# An antibody Fv against a helical face of a Facklamia DUF4298 protein

This site on the DUF4298 domain-containing protein from Facklamia poses a problem of mixed chemistry. Its helices display aromatic and aliphatic side chains among serines, glutamines and acids. A binder has to cover the oily surface while giving the neighbouring polar groups either a partner or access to water.

Target sequence: MTPQERAVHYEALYQKYQDQINQLQMIVDQHEEFLPIFKELSDYYSSQVYFDDLDASNSGKIDPNIPQGIYSEDQLYNLFFQHHQVAIQILDLASEMLKQ

Starting Fv: VH: DVQLQESGPSLVKPSQTLSLTCSVTGDSITTGIWSWIRKFPGNRLEYMGYVFFGGFTHYNPSLKSRISITRDTSKNQYYLDLNSVTTEDTATYYCANMSFNYWGQGTLVTVSA VL: DIVLTQSPATLSVTPGNSVSLSCRASQSVSSFLHWYQQKSHESPRLLIKFASRLASGIPSRFSGSGSGTDFTLSINSVETEDFGMYFCQQGYSALITFGGGTKLEIK

Backbone model:
């Protein structure tokens, strides 16, 4: 490769990686803002109020036109499991980045 | 360093309850997923269930009415109770946190009259 | 339930040759597919995490590929210590499942 060919190649690689890092930084910043939402949902799921609302949903006391999937489909539990699994994957990725 | 150690009886009679303890050192069981897995003769692995942070449990449907997983966070231990055992429950039982690749050594439990 | 189907059930190989083991999921597990080796009287040993990432301390002759439903574990130049059982495991669903296993044995 000539010096000009190397310059073209490595400028393209620089831009590609810079764009990826910027996107990753944006996702990290956004997710930190969502951690309080996760906490509010997990606190609710752990509360007696949740179990009372589950009973109300199962007894037909909540307007059936209101979405109630969080009481009948294990949706909250699955979300918390997904949160944990993604967190583990992020830890693993971060470890690999630091090895480079 | 994190260590998991299974303890309990090695021989259980049919129709009794199999009870095992996993003792965890080097990490707290209050966070993460803490599981029970068993290996049958013939080398088949079966996920049995786990306790999650907050004390929530999840069980393999094939075991649903027979299994209970509990914990004592003050002792940093979690437990397996398997009711109404038969000879088909003879297996090596492991406690594990698979997210971090933590496994106990395993304990062989034989169900026999 | 997410069913993991491993094939073949038994694979005979002469040491020095390369092999591939298949794991097929009944529905997408994204990249949440892990591979374990288990030898007699030992705890399972993690080989590959998240479909393609080599676990710590595992020789580079092991590799993994795939996403979604079709996954492959490859062993380049099989060594005598590689004989034993191999399991895939998915962690995508709250109901964690294992494949039925592939026995790797000497030809």
């Amino acid at each position: 490769m000539t010096p000009q060919e190397r310059a073209v190649h490595y400028e393209a690689l620089y831009q590609k990686y810079q764009d990826q890092i910027n996107q990753l930084q944006m996702i990290v910043d956004q997710h930190e803002e969502f951690l309080p939402i996760f906490k509010e949902l997990s606190d609710y799921y752990s509360s007696q109020v949740y179990f009372d609302d589950l009973d109300a949903s199962n007894s037909g006391k909540i307007d059936p036109n209101i979405p109630q999937g969080i009481y009948s489909e294990d949706q909250l539990y699955n979300l918390f499991f997904q949160h944990h699994q993604v967190a583990i994957q992020i830890l693993d990725l971060a470890s690999e980045m630091l090895k480079q | 360093d994190v260590q998991l150690q299974e303890s309990g009886p090695s021989l259980v009679k049919p129709s009794q309850t199999l009870s095992l303890t996993c003792s965890v050192t080097g990490d707290s069981i209050t966070t993460g997923i803490w599981s029970w897995i068993r290996k049958f003769p013939g080398n088949r692995l079966e996920y049995m269930g786990y306790v999650f942070f907050g004390g929530f449990t999840h069980y393999n449907p094939s075991l649903k009415s027979r299994i209970s997983i509990t914990r004592d966070t003050s002792k940093n231990q979690y437990y397996l109770d398997l009711n109404s055992v038969t000879t088909e429950d003879t297996a090596t039982y492991y406690c594990a946190n698979m997210s971090f690749n933590y496994w106990g050594q395993g304990t062989l439990v034989t169900v026999s009259a | 339930d997410i069913v993991l189907t491993q094939s073949p059930a038994t694979l005979s190989v002469t040491p020095g040759n390369s092999v591939s083991l298949s794991c097929r999921a009944s529905q997408s597990v994204s990249s949440f597919l892990h591979w374990y080796q288990q030898k007699s009287h030992e705890s399972p040993r993690l080989l590959i995490k998240f479909a393609s990432r080599l676990a710590s301390g595992i020789p580079s002759r092991f590799s993994g590929s795939g996403s979604g439903t079709d996954f492959t574990l490859s062993i380049n130049s099989v060594e005598t210590e590689d004989f034993g059982m191999y399991f895939c495991q998915q962690g995508y669903s709250a109901l964690i499942t294992f494949g039925g296993g592939t026995k790797l044995e000497i030809k």

Every structure here is computed, and every gain, loss or lack of change is an estimate rather than a measurement. Numbering is sequential along each chain, not by an antibody scheme. Binder residues are marked heavy or light, and unmarked residues belong to the target.

## The aromatic patch and its hydrophobic neighbours

The first variant is heavy F52K, in CDR-H2, where the phenylalanine nestles among target Y77, F80, F81 and H84. The swap is predicted to be very damaging relative to the starting design. No reliable binding pose emerges, so the lysine's contacts are unknown. A likely cost is placing a charge where a ring meets other rings.

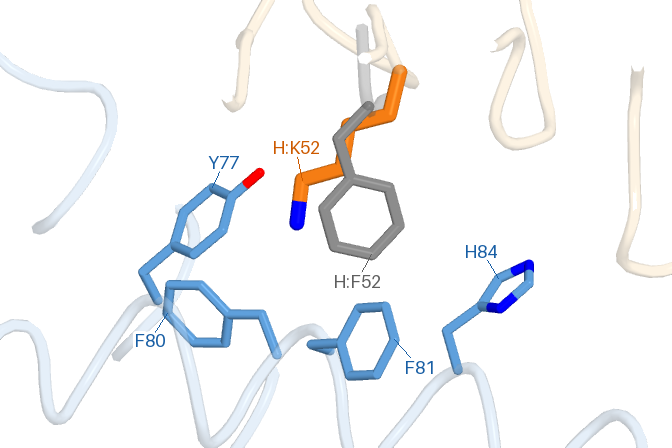
Heavy F52K is laid onto the earlier design's pose beside Y77, F80, F81 and H84, with the old side chain gray, the new one orange and target residues blue. Throughout, dashed lines are the polar contacts of just the one model drawn; the text counts only contacts that most of the models share.

Heavy F56L comes with light F50S/Y92M. Heavy F56 rests on target Y45 and S46, light F50 in CDR-L2 covers I88, Q89 and D92, and light Y92 in CDR-L3 only grazes F81. Together they are predicted to be severely harmful. The complex cannot be modelled with confidence. Losing aromatic surface on both chains may be responsible, but no swap is isolated.

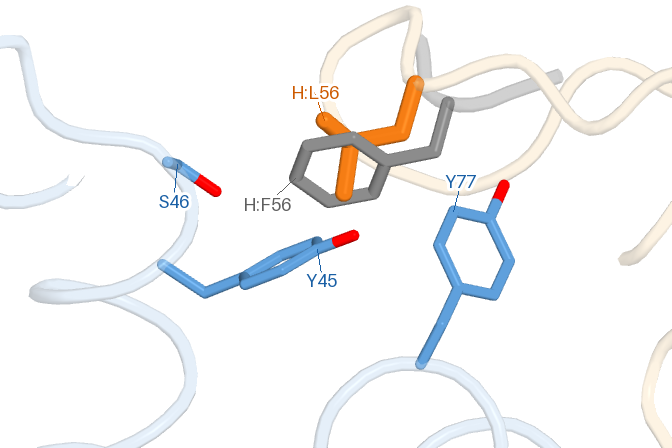
Heavy F56L is shown with target Y45, S46 and Y77.

Heavy F52V replaces the ring amid target Y77, F80, F81 and H84 with a small, branched hydrophobe. The prediction is strongly damaging, with no dependable pose. Since uncharged valine fares badly as well as lysine, this position probably needs the reach and flat face of phenylalanine.

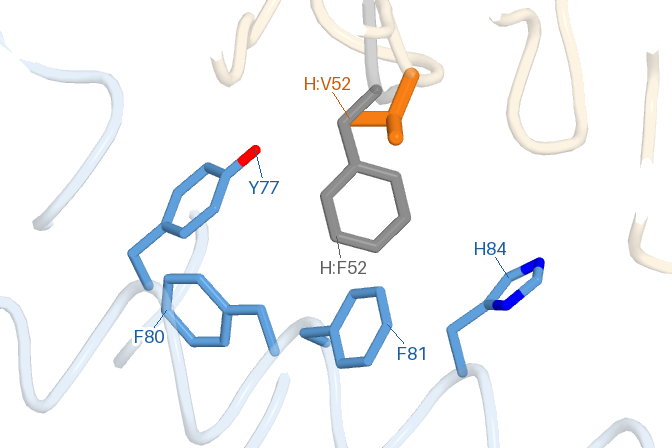
Heavy F52V is overlaid on the earlier design's pose, with target Y77, F80, F81 and H84.

In CDR-H3, heavy F100K changes the residue that lies against target I88 and L91. This is predicted to be very harmful. The Fv finds no convincing placement, plausibly because these aliphatic target residues offer nothing to compensate a buried charge.

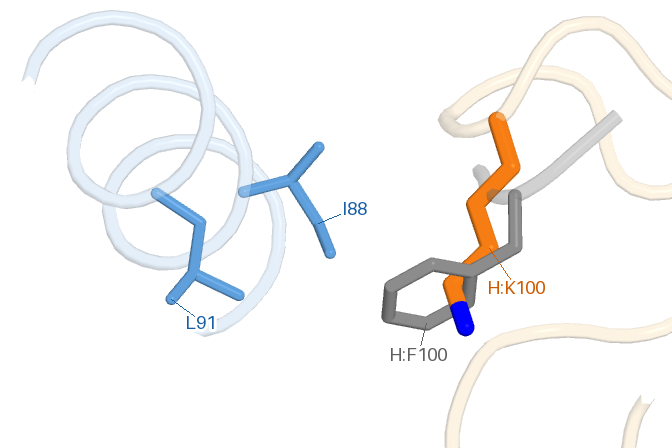
Heavy F100K appears beside target I88 and L91.

Heavy I33F/Y50S/F52K rearranges the rings facing the aromatic patch. Heavy I33, in CDR-H1, touches target F81 and H84, heavy Y50 touches F81, and heavy F52 meets both along with Y77 and F80. The combination is predicted to be harmful, and the starting design remains the best so far.

Heavy F33 reaches Y77, F81 and H84, while heavy K52 keeps only Y77 and heavy S50 just brushes it. Hydrogen bonds appear from heavy S99 to Q85 and from light A94 to N78, but CDR-H3 loses some packing at I88 and L91. The new ring may partly stand in for the lost one, since this variant fares less badly than heavy F52K alone.

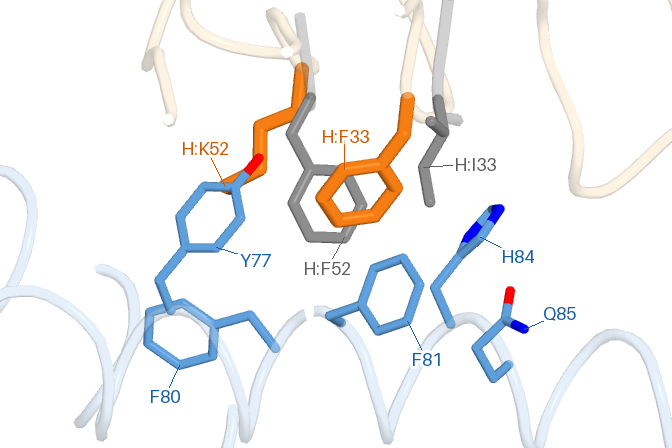
Heavy I33F/F52K is shown among target Y77, F80, F81, H84 and Q85.

Heavy F56M/F100L is paired with light G91L. The outgoing rings touch target Y45 and S46, and I88 and L91, respectively, while the CDR-L3 glycine makes a backbone hydrogen bond to Q85. The variant is predicted to be highly damaging. Its pose is too uncertain to read, so lost ring packing and crowding at the former glycine both remain possible causes.

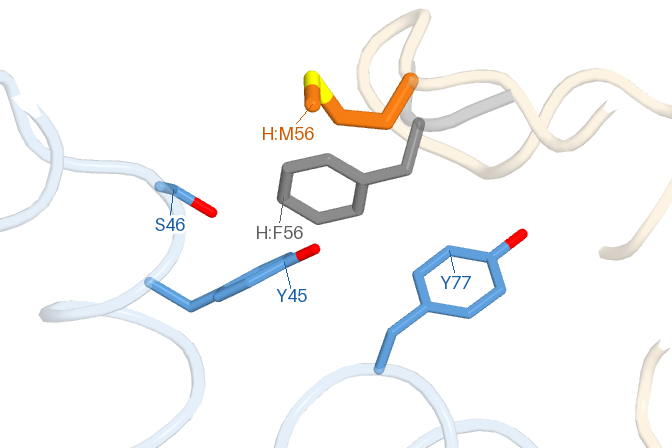
Heavy F56M is laid onto the earlier design's pose near target Y45, S46 and Y77.

## Around target S42, D43 and Q85

Heavy G54K adds a long, basic side chain at a CDR-H2 position with no lasting target contact. It is predicted to be helpful, and this variant becomes the best design so far. The lysine forms a salt bridge with target D43 and hydrogen bonds to the backbone and side chain of S42. Its length probably lets it extend the interface to polar groups beyond the reach of glycine.

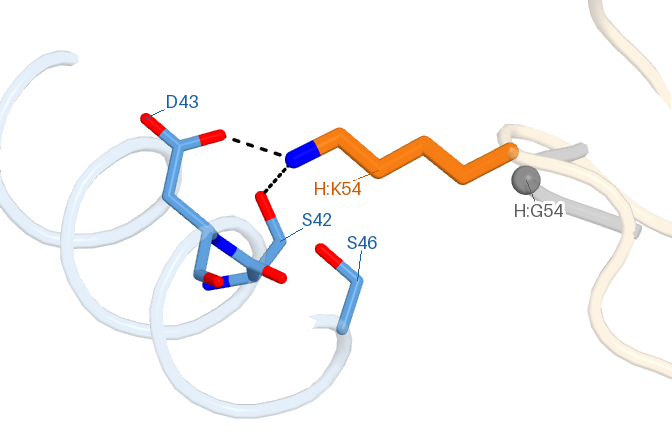
Heavy G54K is drawn with target S42, D43 and S46.

On that background, light G91D replaces the glycine whose backbone bonds to target Q85. The swap is predicted to be advantageous and is carried forward with heavy G54K. Aspartate keeps the backbone bond, lies against Q85 and adds a side-chain hydrogen bond to it. A short carboxylate is a good acceptor for a glutamine amide, which likely explains the gain.

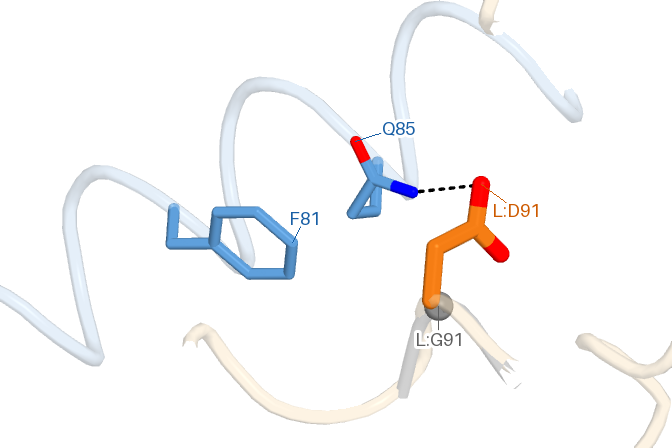
Light G91D sits beside target F81 and Q85.

## The rim of the site and the surroundings of F81

Heavy F56L is now combined with light R53A/Y92F. In the best design so far, heavy F56 contacts target Y45, S46 and Y77. Light R53 lies along D92 and E96 and forms a salt bridge with D92, while light Y92 skims F81. The predicted effect is very harmful. Leucine retains only Y45, alanine has no steady contact, and light F92 still skims F81. The lost salt bridge and reduced packing are both plausible causes.

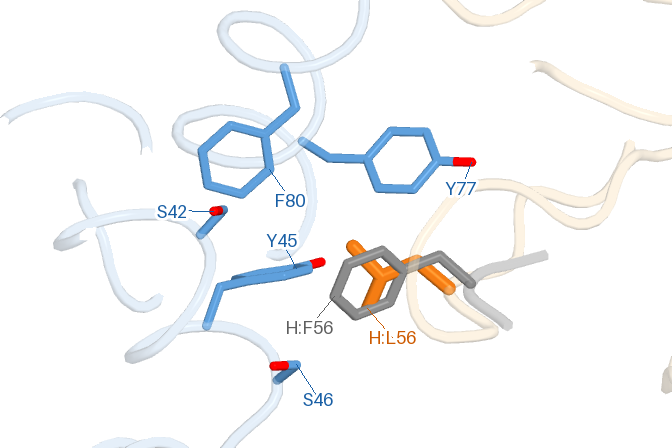
Heavy F56L is seen against target S42, Y45, S46, Y77 and F80.

Heavy F53Y adds a hydroxyl to a CDR-H2 ring that now sits against target F38, S42 and F80. This is predicted to be damaging. Tyrosine keeps only S42, and heavy K54 loses its packing against that serine. The hydroxyl may fit poorly beside the target phenylalanines and push the ring away.

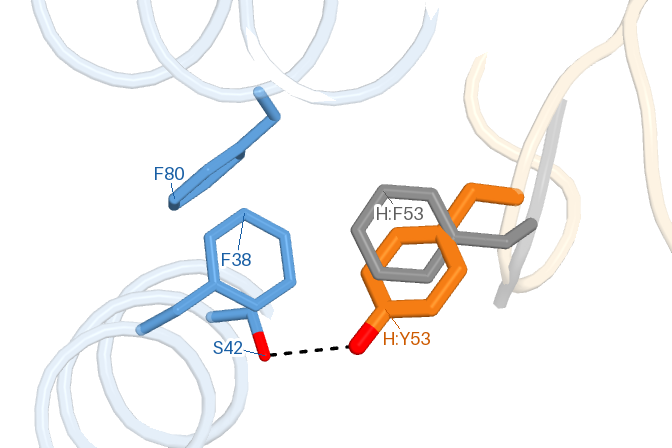
Heavy F53Y is shown with target F38, S42 and F80.

Heavy I33L moves the branch point of the side chain touching target F81 and H84. It is predicted to be tolerated, with essentially no change, and is not kept. Leucine reaches the same residues, suggesting that either aliphatic shape can fill this space.

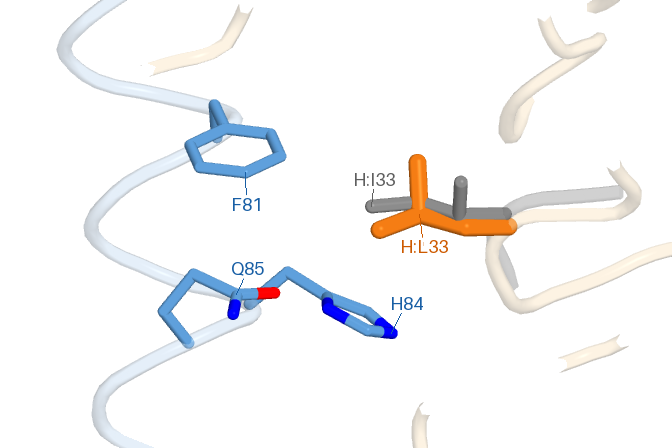
Heavy I33L appears with target F81, H84 and Q85.

Light Y92F, on its own, removes the hydroxyl from a residue in marginal contact with target F81. The swap is predicted to be harmless but brings no clear gain, so tyrosine stays. The contact remains marginal, and the hydroxyl seems dispensable. This points to heavy F56L, light R53A or both as the source of harm in the earlier variant containing this swap.

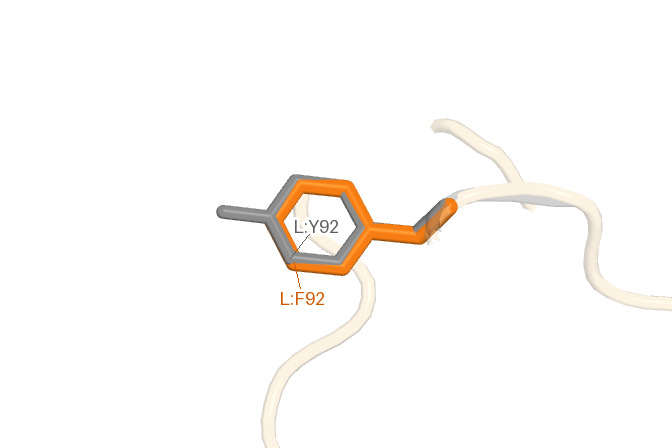
Light Y92F is shown with no target residue close enough to be drawn.

Heavy I33Y/F56Y is joined by light F32M. Heavy I33 meets target F81 and H84, heavy F56 meets Y45, S46 and Y77, and light F32 in CDR-L1 covers Q85 and Q89. The set is predicted to be harmful. Heavy Y33 keeps its partners, but heavy Y56 holds only S46 and light M32 only Q85. Heavy F52 also loses F81 and H84, and heavy F53 loses F38. CDR-H2 appears to sit less snugly, though which swap disturbs it is unresolved.

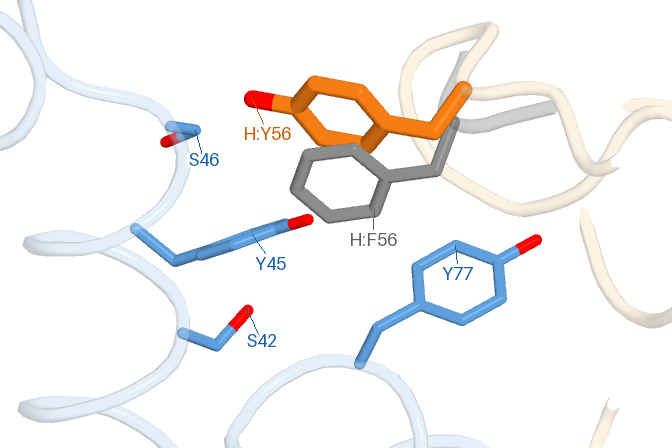
Heavy F56Y is drawn beside target S42, Y45, S46 and Y77.

## Along the helical face from Y77 to D92

The next variant carries heavy Y50Q/T57E and light S93V. In CDR-H2, heavy Y50 leans on target F81 and heavy T57 grazes Y77, while light S93 in CDR-L3 grazes F81. The combination is predicted to be helpful, and all three swaps join the best design so far.

Heavy Q50 keeps F81 while also contacting and hydrogen bonding to Y77. Heavy E57 and light V93 touch the target only lightly. Elsewhere, heavy F56 reaches F80, heavy K54 recovers a hydrogen bond to S42, and heavy S99 bonds to Q85 as light D91 loses its backbone bond there. The glutamine offers the most visible explanation, but it is not tested alone.

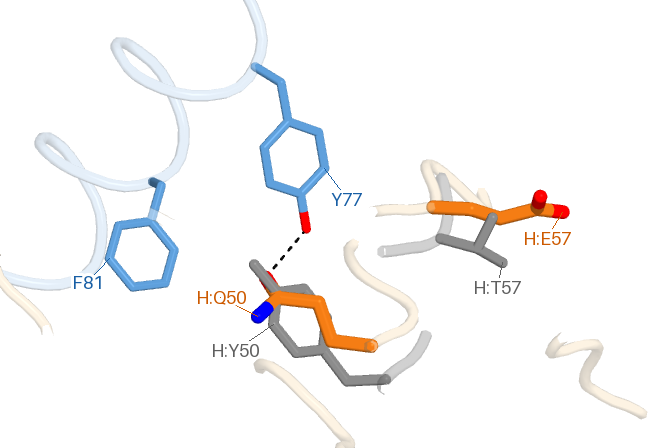
Heavy Y50Q/T57E is shown with target Y77 and F81.

Heavy F56I puts a branched aliphatic side chain in place of the ring spanning target Y45, S46, Y77 and F80. It is predicted to be damaging. Isoleucine keeps all but F80, while packing is also lost between heavy Q50 and Y77, heavy F52 and F81, and heavy F53 and F80. The phenyl ring probably helps seat its neighbours as well as making contacts of its own.

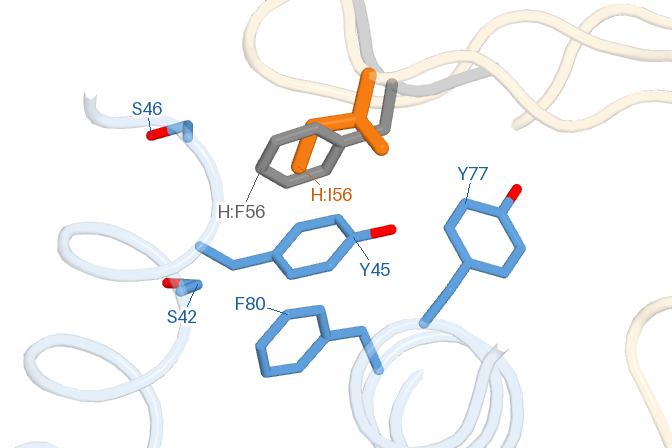
Heavy F56I is seen with target S42, Y45, S46, Y77 and F80.

Light F50Y adds a hydroxyl to the ring lying across target I88, Q89 and D92. This small change is predicted to be very harmful. Tyrosine retains only Q89, light F32 loses V86, and heavy F53 loses F80. There may be no room or partner for the hydroxyl unless the ring shifts off I88.

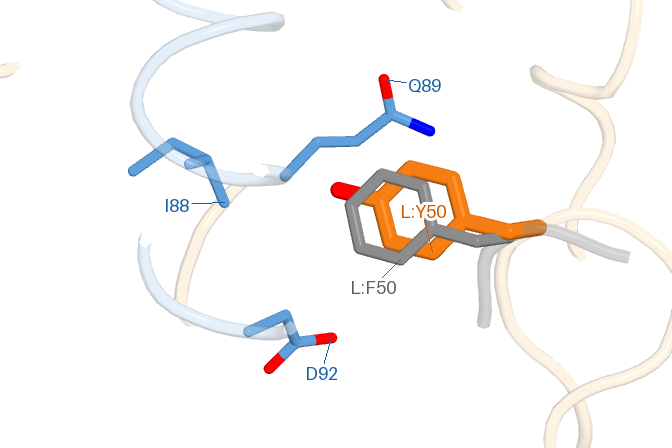
Light F50Y appears beside target I88, Q89 and D92.

Heavy Q50Y/H58Y comes with light D91L. Heavy Q50 bonds to target Y77 and touches both Y77 and F81, and heavy H58 rests on Y77. Light D91 touches F81 and bonds to Q85. The variant is predicted to be severely damaging. Both tyrosines preserve the packing at their positions and leucine contacts Q85, but the hydrogen bonds made by heavy Q50, light D91 and heavy S99 disappear. Nonpolar contact seems a poor substitute for them.

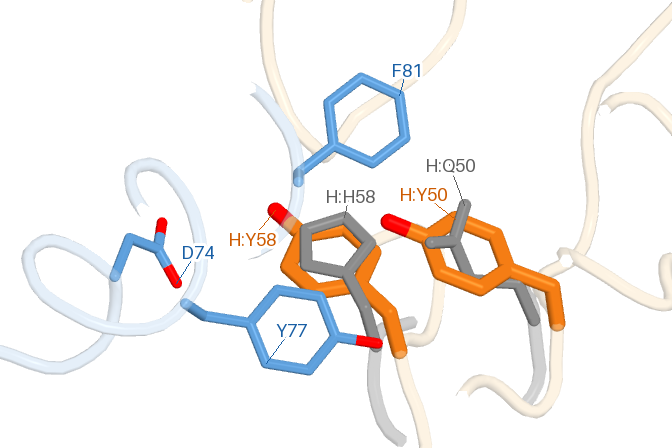
Heavy Q50Y/H58Y is drawn with target D74, Y77 and F81.

Light D91L alone exchanges the aspartate that touches target F81 and bonds to Q85 for a hydrophobe of similar shape. It too is predicted to be very harmful, so this swap suffices for a large loss. Leucine contacts F81 and Q85, but its side chain cannot hydrogen bond. Heavy S99 loses Q85 and I88, and light F50 loses D92. The likely problem is that Q85 is covered without polar partners.

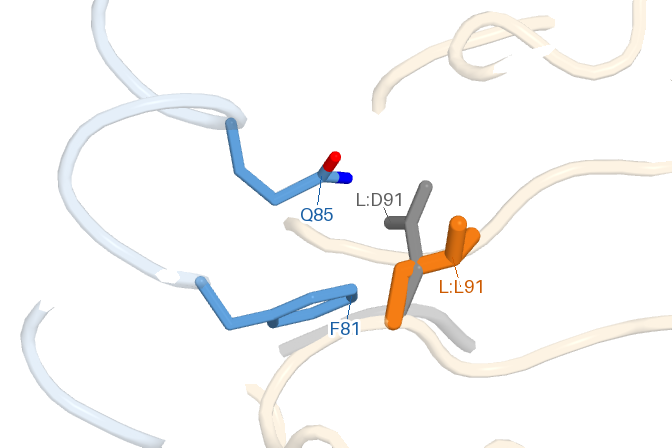
Light D91L is shown beside target F81 and Q85.

## The interface as a whole

The best design overall carries heavy Y50Q/G54K/T57E and light G91D/S93V. Together these swaps are predicted to be highly advantageous over the start, and the interface is modelled with confidence. It also includes a salt bridge from the framework residue heavy K64 to target E73.

Final Fv: VH: DVQLQESGPSLVKPSQTLSLTCSVTGDSITTGIWSWIRKFPGNRLEYMGQVFFKGFEHYNPSLKSRISITRDTSKNQYYLDLNSVTTEDTATYYCANMSFNYWGQGTLVTVSA VL: DIVLTQSPATLSVTPGNSVSLSCRASQSVSSFLHWYQQKSHESPRLLIKFASRLASGIPSRFSGSGSGTDFTLSINSVETEDFGMYFCQQDYVALITFGGGTKLEIK

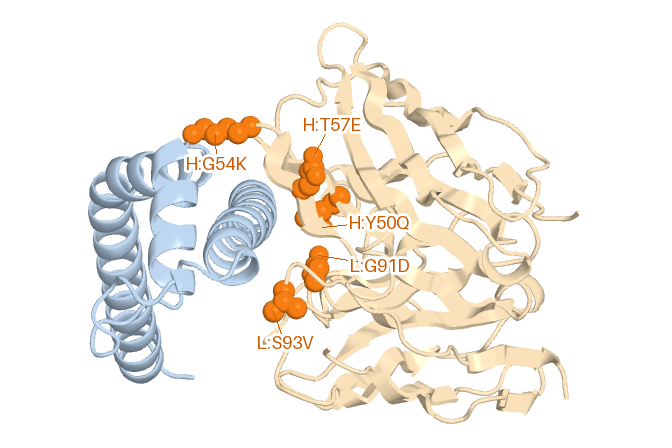
The whole final complex shows the target in pale blue, the binder in pale orange and the side chains that differ from the start as orange spheres.

The predictions favor phenylalanines over the hydrophobic parts of this target. Heavy F52 sits among Y77, F80, F81 and H84, flanked by heavy F53 toward F38 and heavy F56 toward Y45. Heavy F100 and light F50 cover the region around I88. There is some latitude at heavy 33, which accepts isoleucine or leucine, and at light 92, which accepts tyrosine or phenylalanine.

Around those rings, they favor matched polar partners: lysine at heavy 54 for S42 and D43, and aspartate at light 91 for Q85. Glutamine at heavy 50 for Y77 and arginine at light 53 for D92 also look suitable, though that evidence comes from combined swaps. The predictions argue against lysine at heavy 52 or 100, smaller aliphatic side chains at heavy 52 or 56, an added hydroxyl at heavy 53 or light 50, and leucine at light 91 facing Q85.